# A nanobody against a Desulfatibacillum OB-fold protein

The target is a tRNA/helicase-type nucleic acid binding OB-fold protein from Desulfatibacillum: MEPEVWEKGCMESDRIRWCEDGRYVKACGRVIIIHTPPTKSGKRVMFITLEDARGLFDVTVFENVSKRCAKIVLSQTVLVVEGVVNRFGLRGVSILARNIRASRRAND

The starting binder is a nanobody of 124 residues: QVQLVESGGGLVQAGDSLRLACAASGITNNNYLIGWFRQAPGKEREYIARILLRNNSTYYADSVKGRYTISRDNAKNTAYLQMNSLKPEDTANYYCAAVQVGRFRRGLGSYDYWGQGTQVTVSS

Co-folded model of the target and the binder:
Amino acid sequence: MEPEVWEKGCMESDRIRWCEDGRYVKACGRVIIIHTPPTKSGKRVMFITLEDARGLFDVTVFENVSKRCAKIVLSQTVLVVEGVVNRFGLRGVSILARNIRASRRAND
Amino acid sequence: QVQLVESGGGLVQAGDSLRLACAASGITNNNYLIGWFRQAPGKEREYIARILLRNNSTYYADSVKGRYTISRDNAKNTAYLQMNSLKPEDTANYYCAAVQVGRFRRGLGSYDYWGQGTQVTVSS
């Protein structure tokens, strides 16, 4: 049985957790949940939890990126995310998405 | 607040089955994942299975796919890991973990709450 192979060059979730704030990363994962809470500004923010073979990672998508990618995010099982690691507080880590696209190599 | 207690570990022979339970308390809604990890001596912790309480969707690592089944009891906030066709290489300390998803300001990374583990030993 062939292992699942997603996008080449993706950093695994358990390494993303330890990246310095501001590091540009590429990550690939299966969509677990998408949360789009209302905001006081009225602008939409999308919070996506993704899953790879090592665990979970979180992605924050601000309105300018979500306008371009919302259809892909809502319709695809596996996403490739490029963005910047954002650390908040002592323990929080998220990728601030710069670009999101569908994975070219989904083995499911 | 969330607390997890694993049970059901033990010594079995290759080919046997074993069922682990993860009793969770402090879970107040269905936006949680309950997952199973294992760690064999000298190896890194391995993510092996999880279930999303909202819709019972599951994930399995390739190393256990087809042999392990995760399920849960909706009434008790208990997740189960059914392990069939056990092999000596499945010997490990098994940890239950939980995390709330779909919220602001998630904390510590992949999973936030962890049990203390239950040992599974598979003899040849």

The site spans the target's strands, with hydrophobic I32, I33, F47 and L56 among charged R30, E51 and D58, and neighbouring loops bearing R54 and R91. At the start, the binder's Y47 and R50 bond to target E51, its L33 rests on target I32 and L56, and its CDR3 reaches target I33, F47, L56 and R91. Numbering is sequential along each chain, with no antibody scheme.

Every structure and every effect on binding here is computed rather than measured.

## CDR3 and the CDR2 edge

Trial 1 is G102->D/L108->F/S110->E, and computed binding goes down sharply. The model cannot place the binder reliably. Binder G102 and S110 had only grazed the target, while L108 lay against target R91. Two new acids near hydrophobic surface, or the bulkier ring, could be responsible.

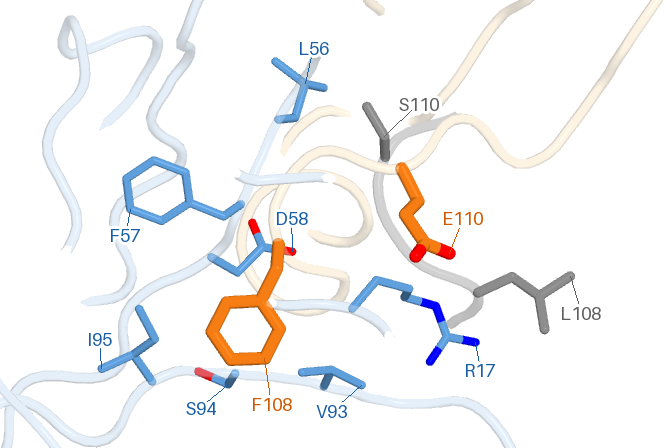
L108->F/S110->E near target R17, L56 and D58, with old side chains gray, new ones orange and target residues blue. Dashes in these pictures mark polar contacts in a single prediction; the description keeps to bonds found in a majority of the models.

Trial 2, Y59->R/G109->S/Y111->F, scores above the starting design and becomes the running best. In CDR2, the new R59 still lies against target R30, despite their like charges, but no longer packs on target E51. Binder F111 loosens its hold on target L56, and S109 only brushes target R17. Elsewhere, binder R103 and R105 settle against target H35 and T49. The replaced residues' own contacts do not explain the gain.

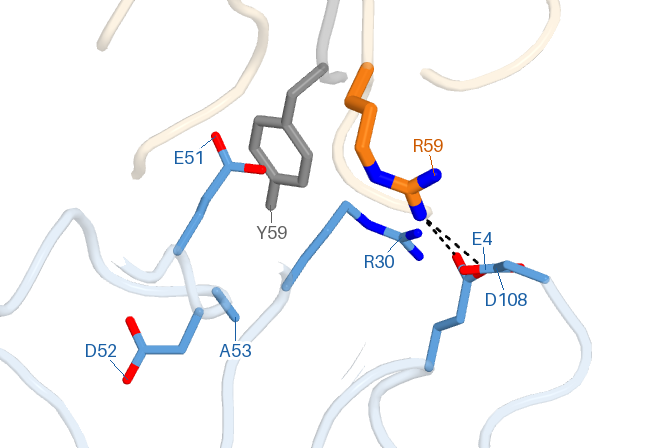
Y59->R beside target R30 and E51.

With trial 3, G102->R/L108->F, predicted affinity decreases steeply. No dependable pose emerges. Binder G102 had sat close to target I33 and H35, where arginine may not fit. Phenylalanine at 108 has now appeared in two large losses, though never alone.

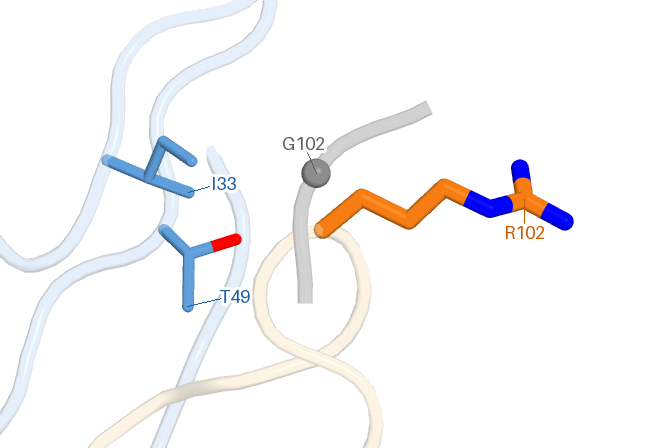
G102->R near target I33 and T49.

Trial 4 makes G107->R/L108->M, and computed binding goes down. Methionine keeps the contact with target R91, but binder position 107 loses its backbone hydrogen bond to target V93, and binder R103 and R105 lose packing. Glycine may allow a loop shape that arginine cannot easily adopt.

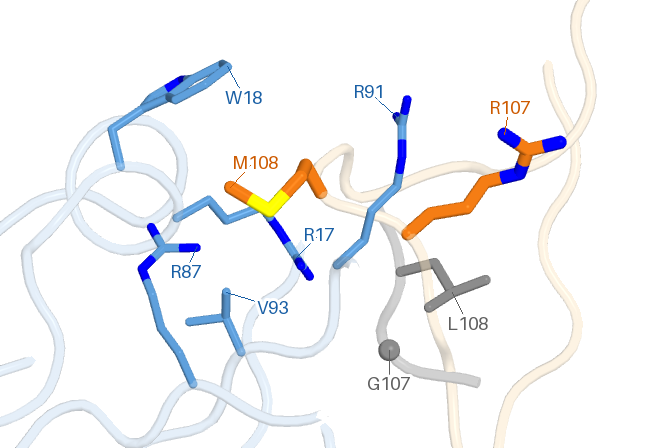
G107->R/L108->M near target R17, R91 and V93.

Trial 5, R59->Y/R106->E/L108->P, is far less likely to bind, by the model. The restored binder Y59 packs on target E51, and E106 makes a backbone hydrogen bond to target G92. However, P108 all but lets go of target R91, and binder L33 leaves target I32. Proline's rigidity may distort CDR3, although its effect is not isolated.

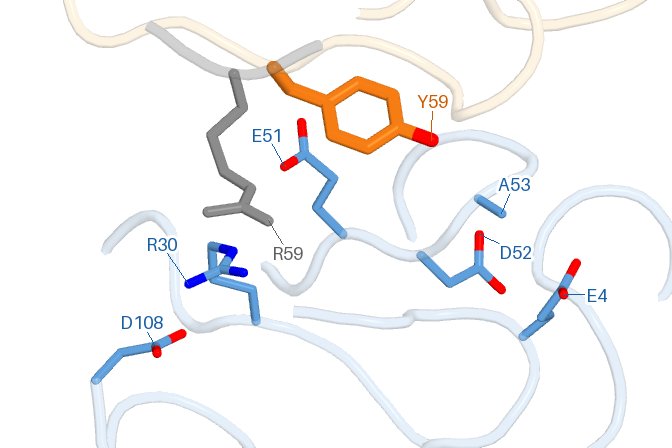
R59->Y beside target R30 and E51.

## CDR2 and the patch around target E51 and I32

In trial 6, R50->Y/R59->E, predicted affinity decreases greatly. The binder's position becomes uncertain. Glutamate at 59 might seem a good partner for target R30, but target E51 is also close, and tyrosine cannot reproduce the salt bridge that binder R50 made to it.

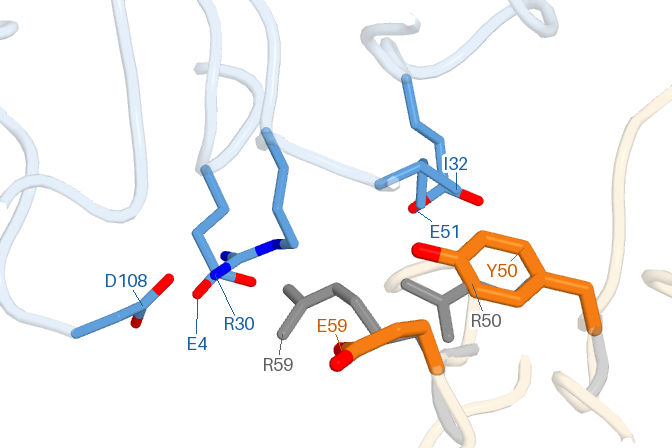
R50->Y/R59->E near target R30, I32 and E51.

Trial 7 tries R59->Y/S110->T and scores far below the running best. Again the model finds no reliable arrangement. Binder S110 had hydrogen bonded to the backbone of target L56. Threonine keeps the hydroxyl, but its extra methyl may crowd that spot. Tyrosine at 59 did allow a pose earlier, which casts some suspicion on threonine.

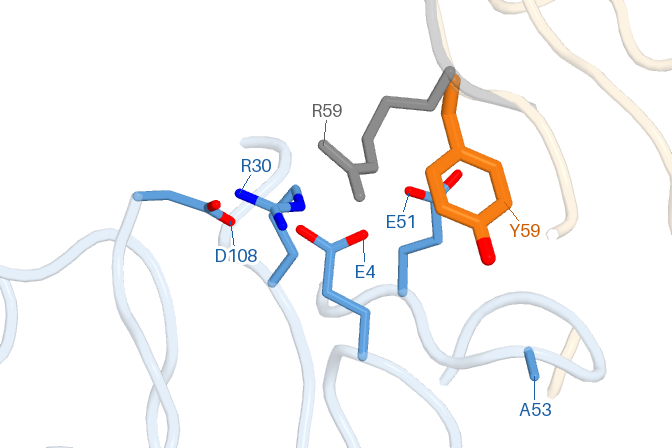
R59->Y near target R30, E51 and A53.

Trial 8 brings V101->L/R106->L, and computed binding goes up, so both replacements carry forward. Binder V101 had hardly reached target I32 and I33, whereas the longer leucine packs on both, a natural hydrophobic match. L106 makes little contact, but removes a positive charge near target R91. Binder F104 also gains target F47 and F88, and L108 gains target W18, so the benefit may be spread across the loop.

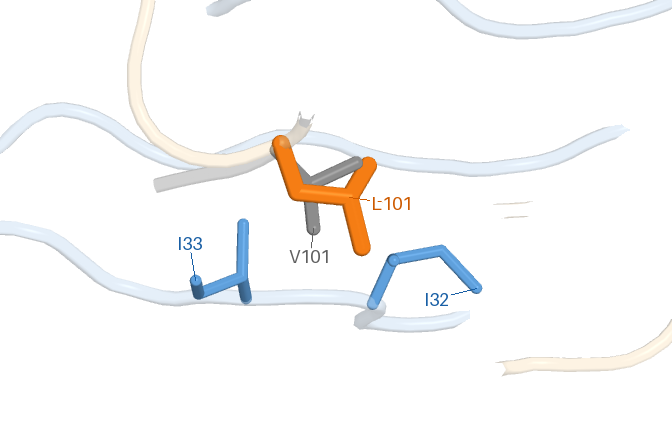
V101->L beside target I32 and I33.

For trial 9, L52->E/R54->D/R59->S, computed binding goes down heavily. The complex has no trustworthy pose. Binder R54 had hydrogen bonded to the backbone of target I32, and R59 had rested on target M1 and R30. CDR2 also turns much more negative, which plausibly suits neither hydrophobic I32 nor acidic E51 on the target.

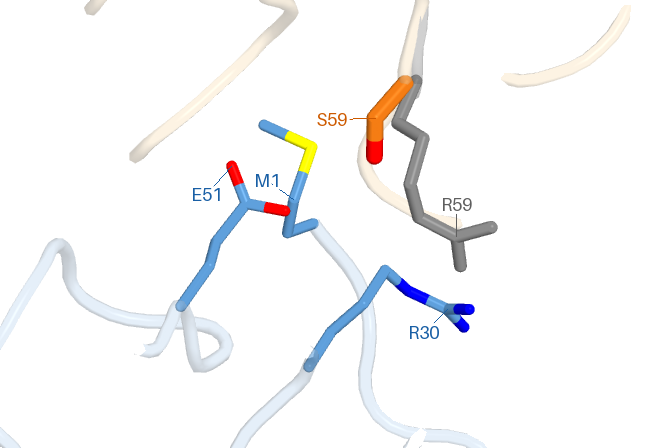
R59->S near target M1, R30 and E51.

## The CDR3 tip and target F47, T49 and D58

Trial 10, R50->H/R105->Y/S110->D, scores far below the running best. The model cannot settle on a binding mode. The replacements remove two salt bridges, binder R50 to target E51 and binder R105 to target D58. They also put an acid where S110 bonded to the backbone of target L56.

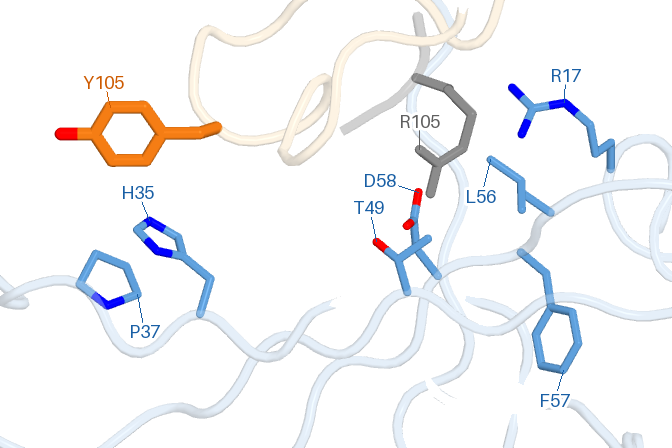
R105->Y near target R17, T49, L56 and D58.

Trial 11 is R54->K/R105->Y/L106->M, and predicted affinity is about unchanged, leaving the running best in place. Binder K54 has no lasting contact, while Y105 and M106 only skim target F88. Binder V99 gains target L56, and F104 shifts toward target I33 and H35, perhaps compensating. The bridge from R105 therefore looks dispensable, pointing to positions 50 or 110 in trial 10.

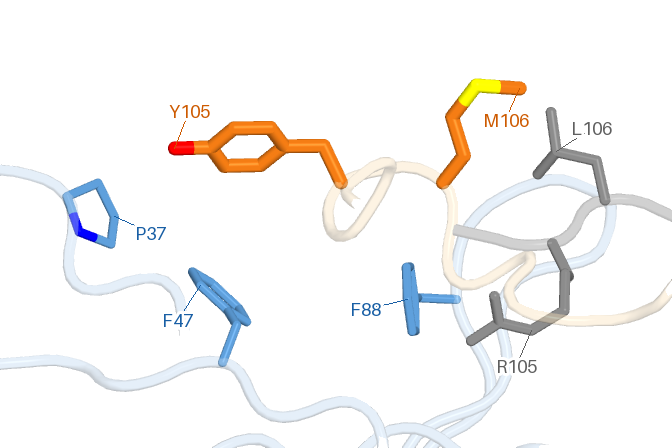
R105->Y/L106->M near target P37, F47 and F88.

After trial 12, R50->A/R105->K, the design is much less likely to bind, by the model. Its placement is unreliable. Lysine preserves the charge at 105, whereas alanine strips away binder R50's bridge to target E51 and its packing on target M1. That seems the likelier cause.

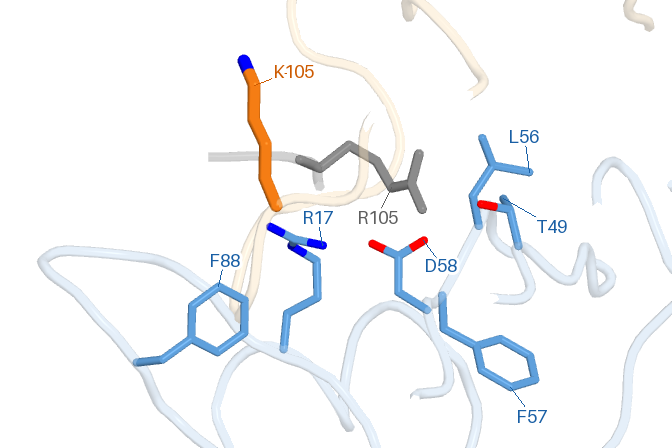
R105->K near target T49, L56 and D58.

With trial 13, F104->G/R105->S/L106->Q, predicted affinity increases, giving a new running best. Binder G104 gives up the ring's packing on target F47, D58 and F88. S105 loses the salt bridge and moves against target F47, and Q106 makes only glancing contact. Meanwhile, binder G107 regains its backbone bond to target V93, the backbone of L108 bonds to target D58, and V99 packs on target L56. Smaller side chains may let the loop's main chain sit closer.

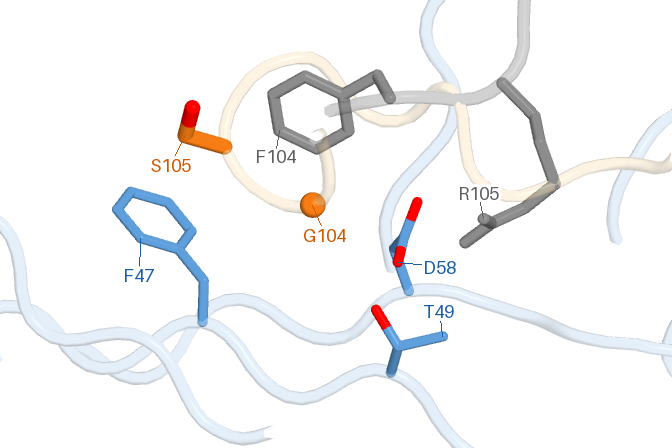
F104->G/R105->S beside target F47, T49 and D58.

## The flanks of target L56

Trial 14 makes R103->K/F111->I, and computed binding goes down drastically. No convincing pose remains. Binder R103 had been near the like charge of target R91, and F111 only grazed target G55 and L56. Such slight contacts do not explain the loss, though the ring might support CDR3 itself.

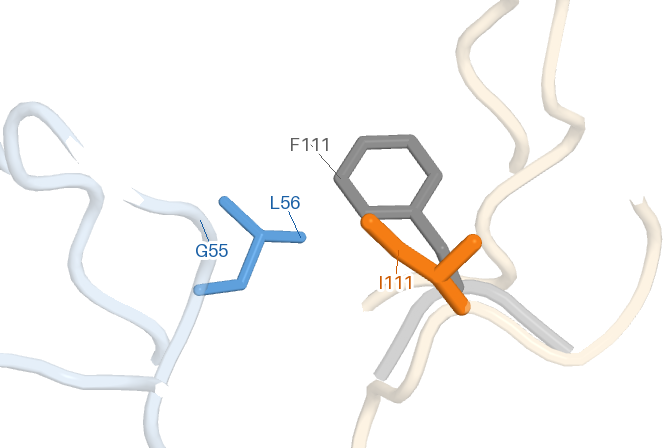
F111->I near target G55 and L56.

Trial 15, R59->T/Q106->R, scores far below the running best. The model is unsure where the binder sits. Threonine is probably too short to cover target M1 and R30 as binder R59 did, and arginine returns a positive charge to the neighbourhood of target R91.

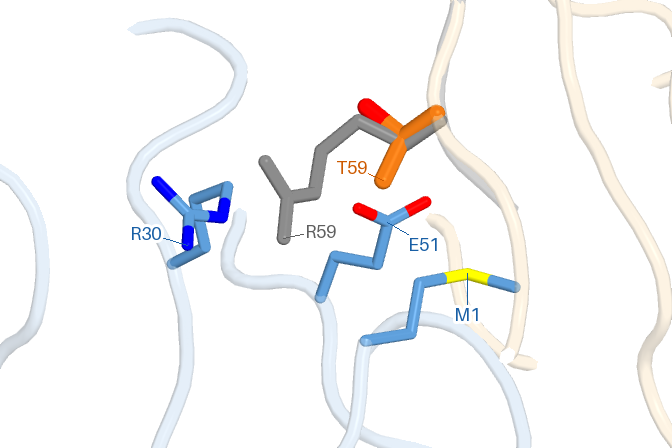
R59->T near target M1, R30 and E51.

In trial 16, G104->E/Q106->R/S109->G, predicted affinity decreases. Binder S109 had hydrogen bonded to target T49 and D58 and packed on target L56, and glycine retains only the backbone bond to D58. E104 and R106 make little contact, and binder G107 loses its bond to target V93. The missing hydroxyl is a plausible contributor.

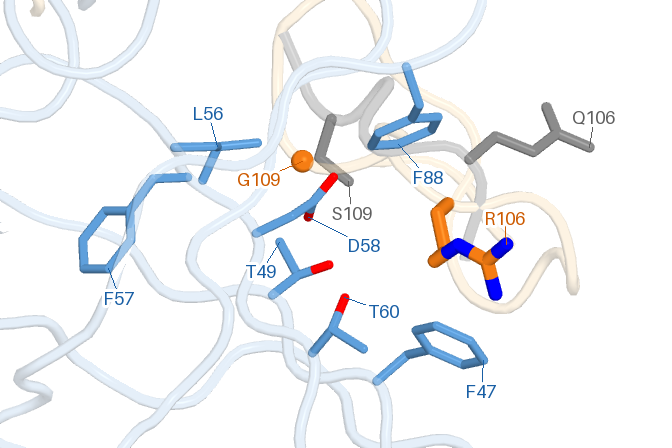
S109->G/Q106->R near target T49, L56, D58 and F88.

Trial 17, L33->R/S110->T, is far less likely to bind, by the model. It yields no reliable complex. Binder L33, in CDR1, had packed on target L56, a poor partner for charged arginine. Binder S110, here hydrogen bonded to target R91, again becomes the branched threonine, so either replacement could be responsible.

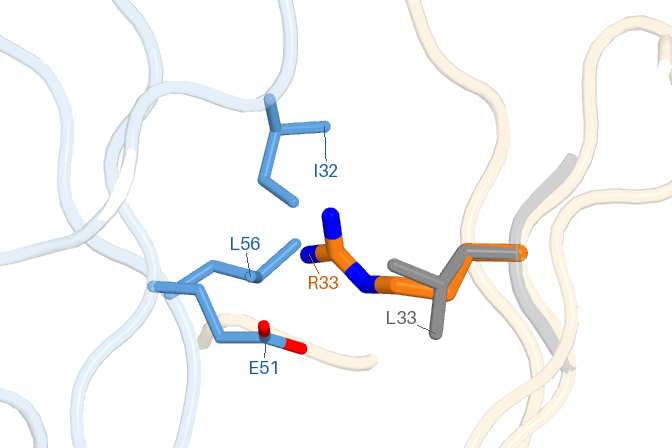
L33->R near target I32, E51 and L56.

## What this target wants

The best design overall comes from trial 13: QVQLVESGGGLVQAGDSLRLACAASGITNNNYLIGWFRQAPGKEREYIARILLRNNSTRYADSVKGRYTISRDNAKNTAYLQMNSLKPEDTANYYCAAVQLGRGSQGLSSFDYWGQGTQVTVSS

It carries Y59->R/V101->L/F104->G/R105->S/R106->Q/G109->S/Y111->F, scores far above the start, and has a confidently predicted interface.

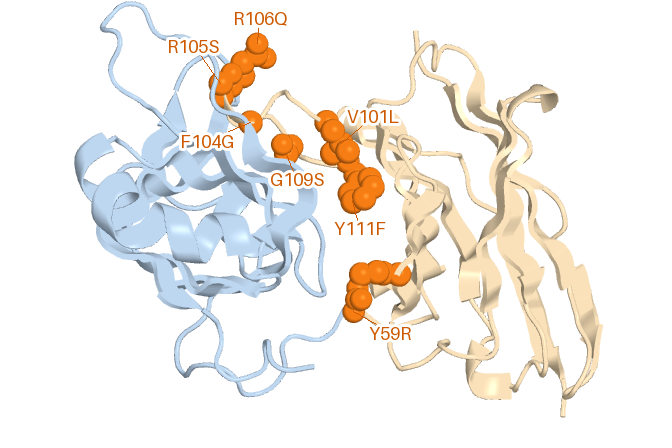
The final complex, with the target pale blue, the binder pale orange and side chains that differ from the start as orange spheres.

The predictions favor keeping binder Y47 and R50 on target E51, and E44 paired with target R54. They favor a long arginine at binder 59, over target M1 and R30, and aliphatic side chains at binder 33, 99 and 101, against target L56 and I32.

In CDR3, they favor small residues at 104 and 105, a neutral one at 106, and glycine at 107 for backbone pairing with target V93. Binder L108, S110 and D112 engage target R91, while the hydroxyl of S109 serves target T49 and D58.

The predictions argue against replacing binder R50 or S110, shortening R59, adding a large or charged side chain at 102, or putting phenylalanine or proline at 108. Every trial combines replacements, so these preferences are inferences, best supported where losses recur, as at 50 and 110.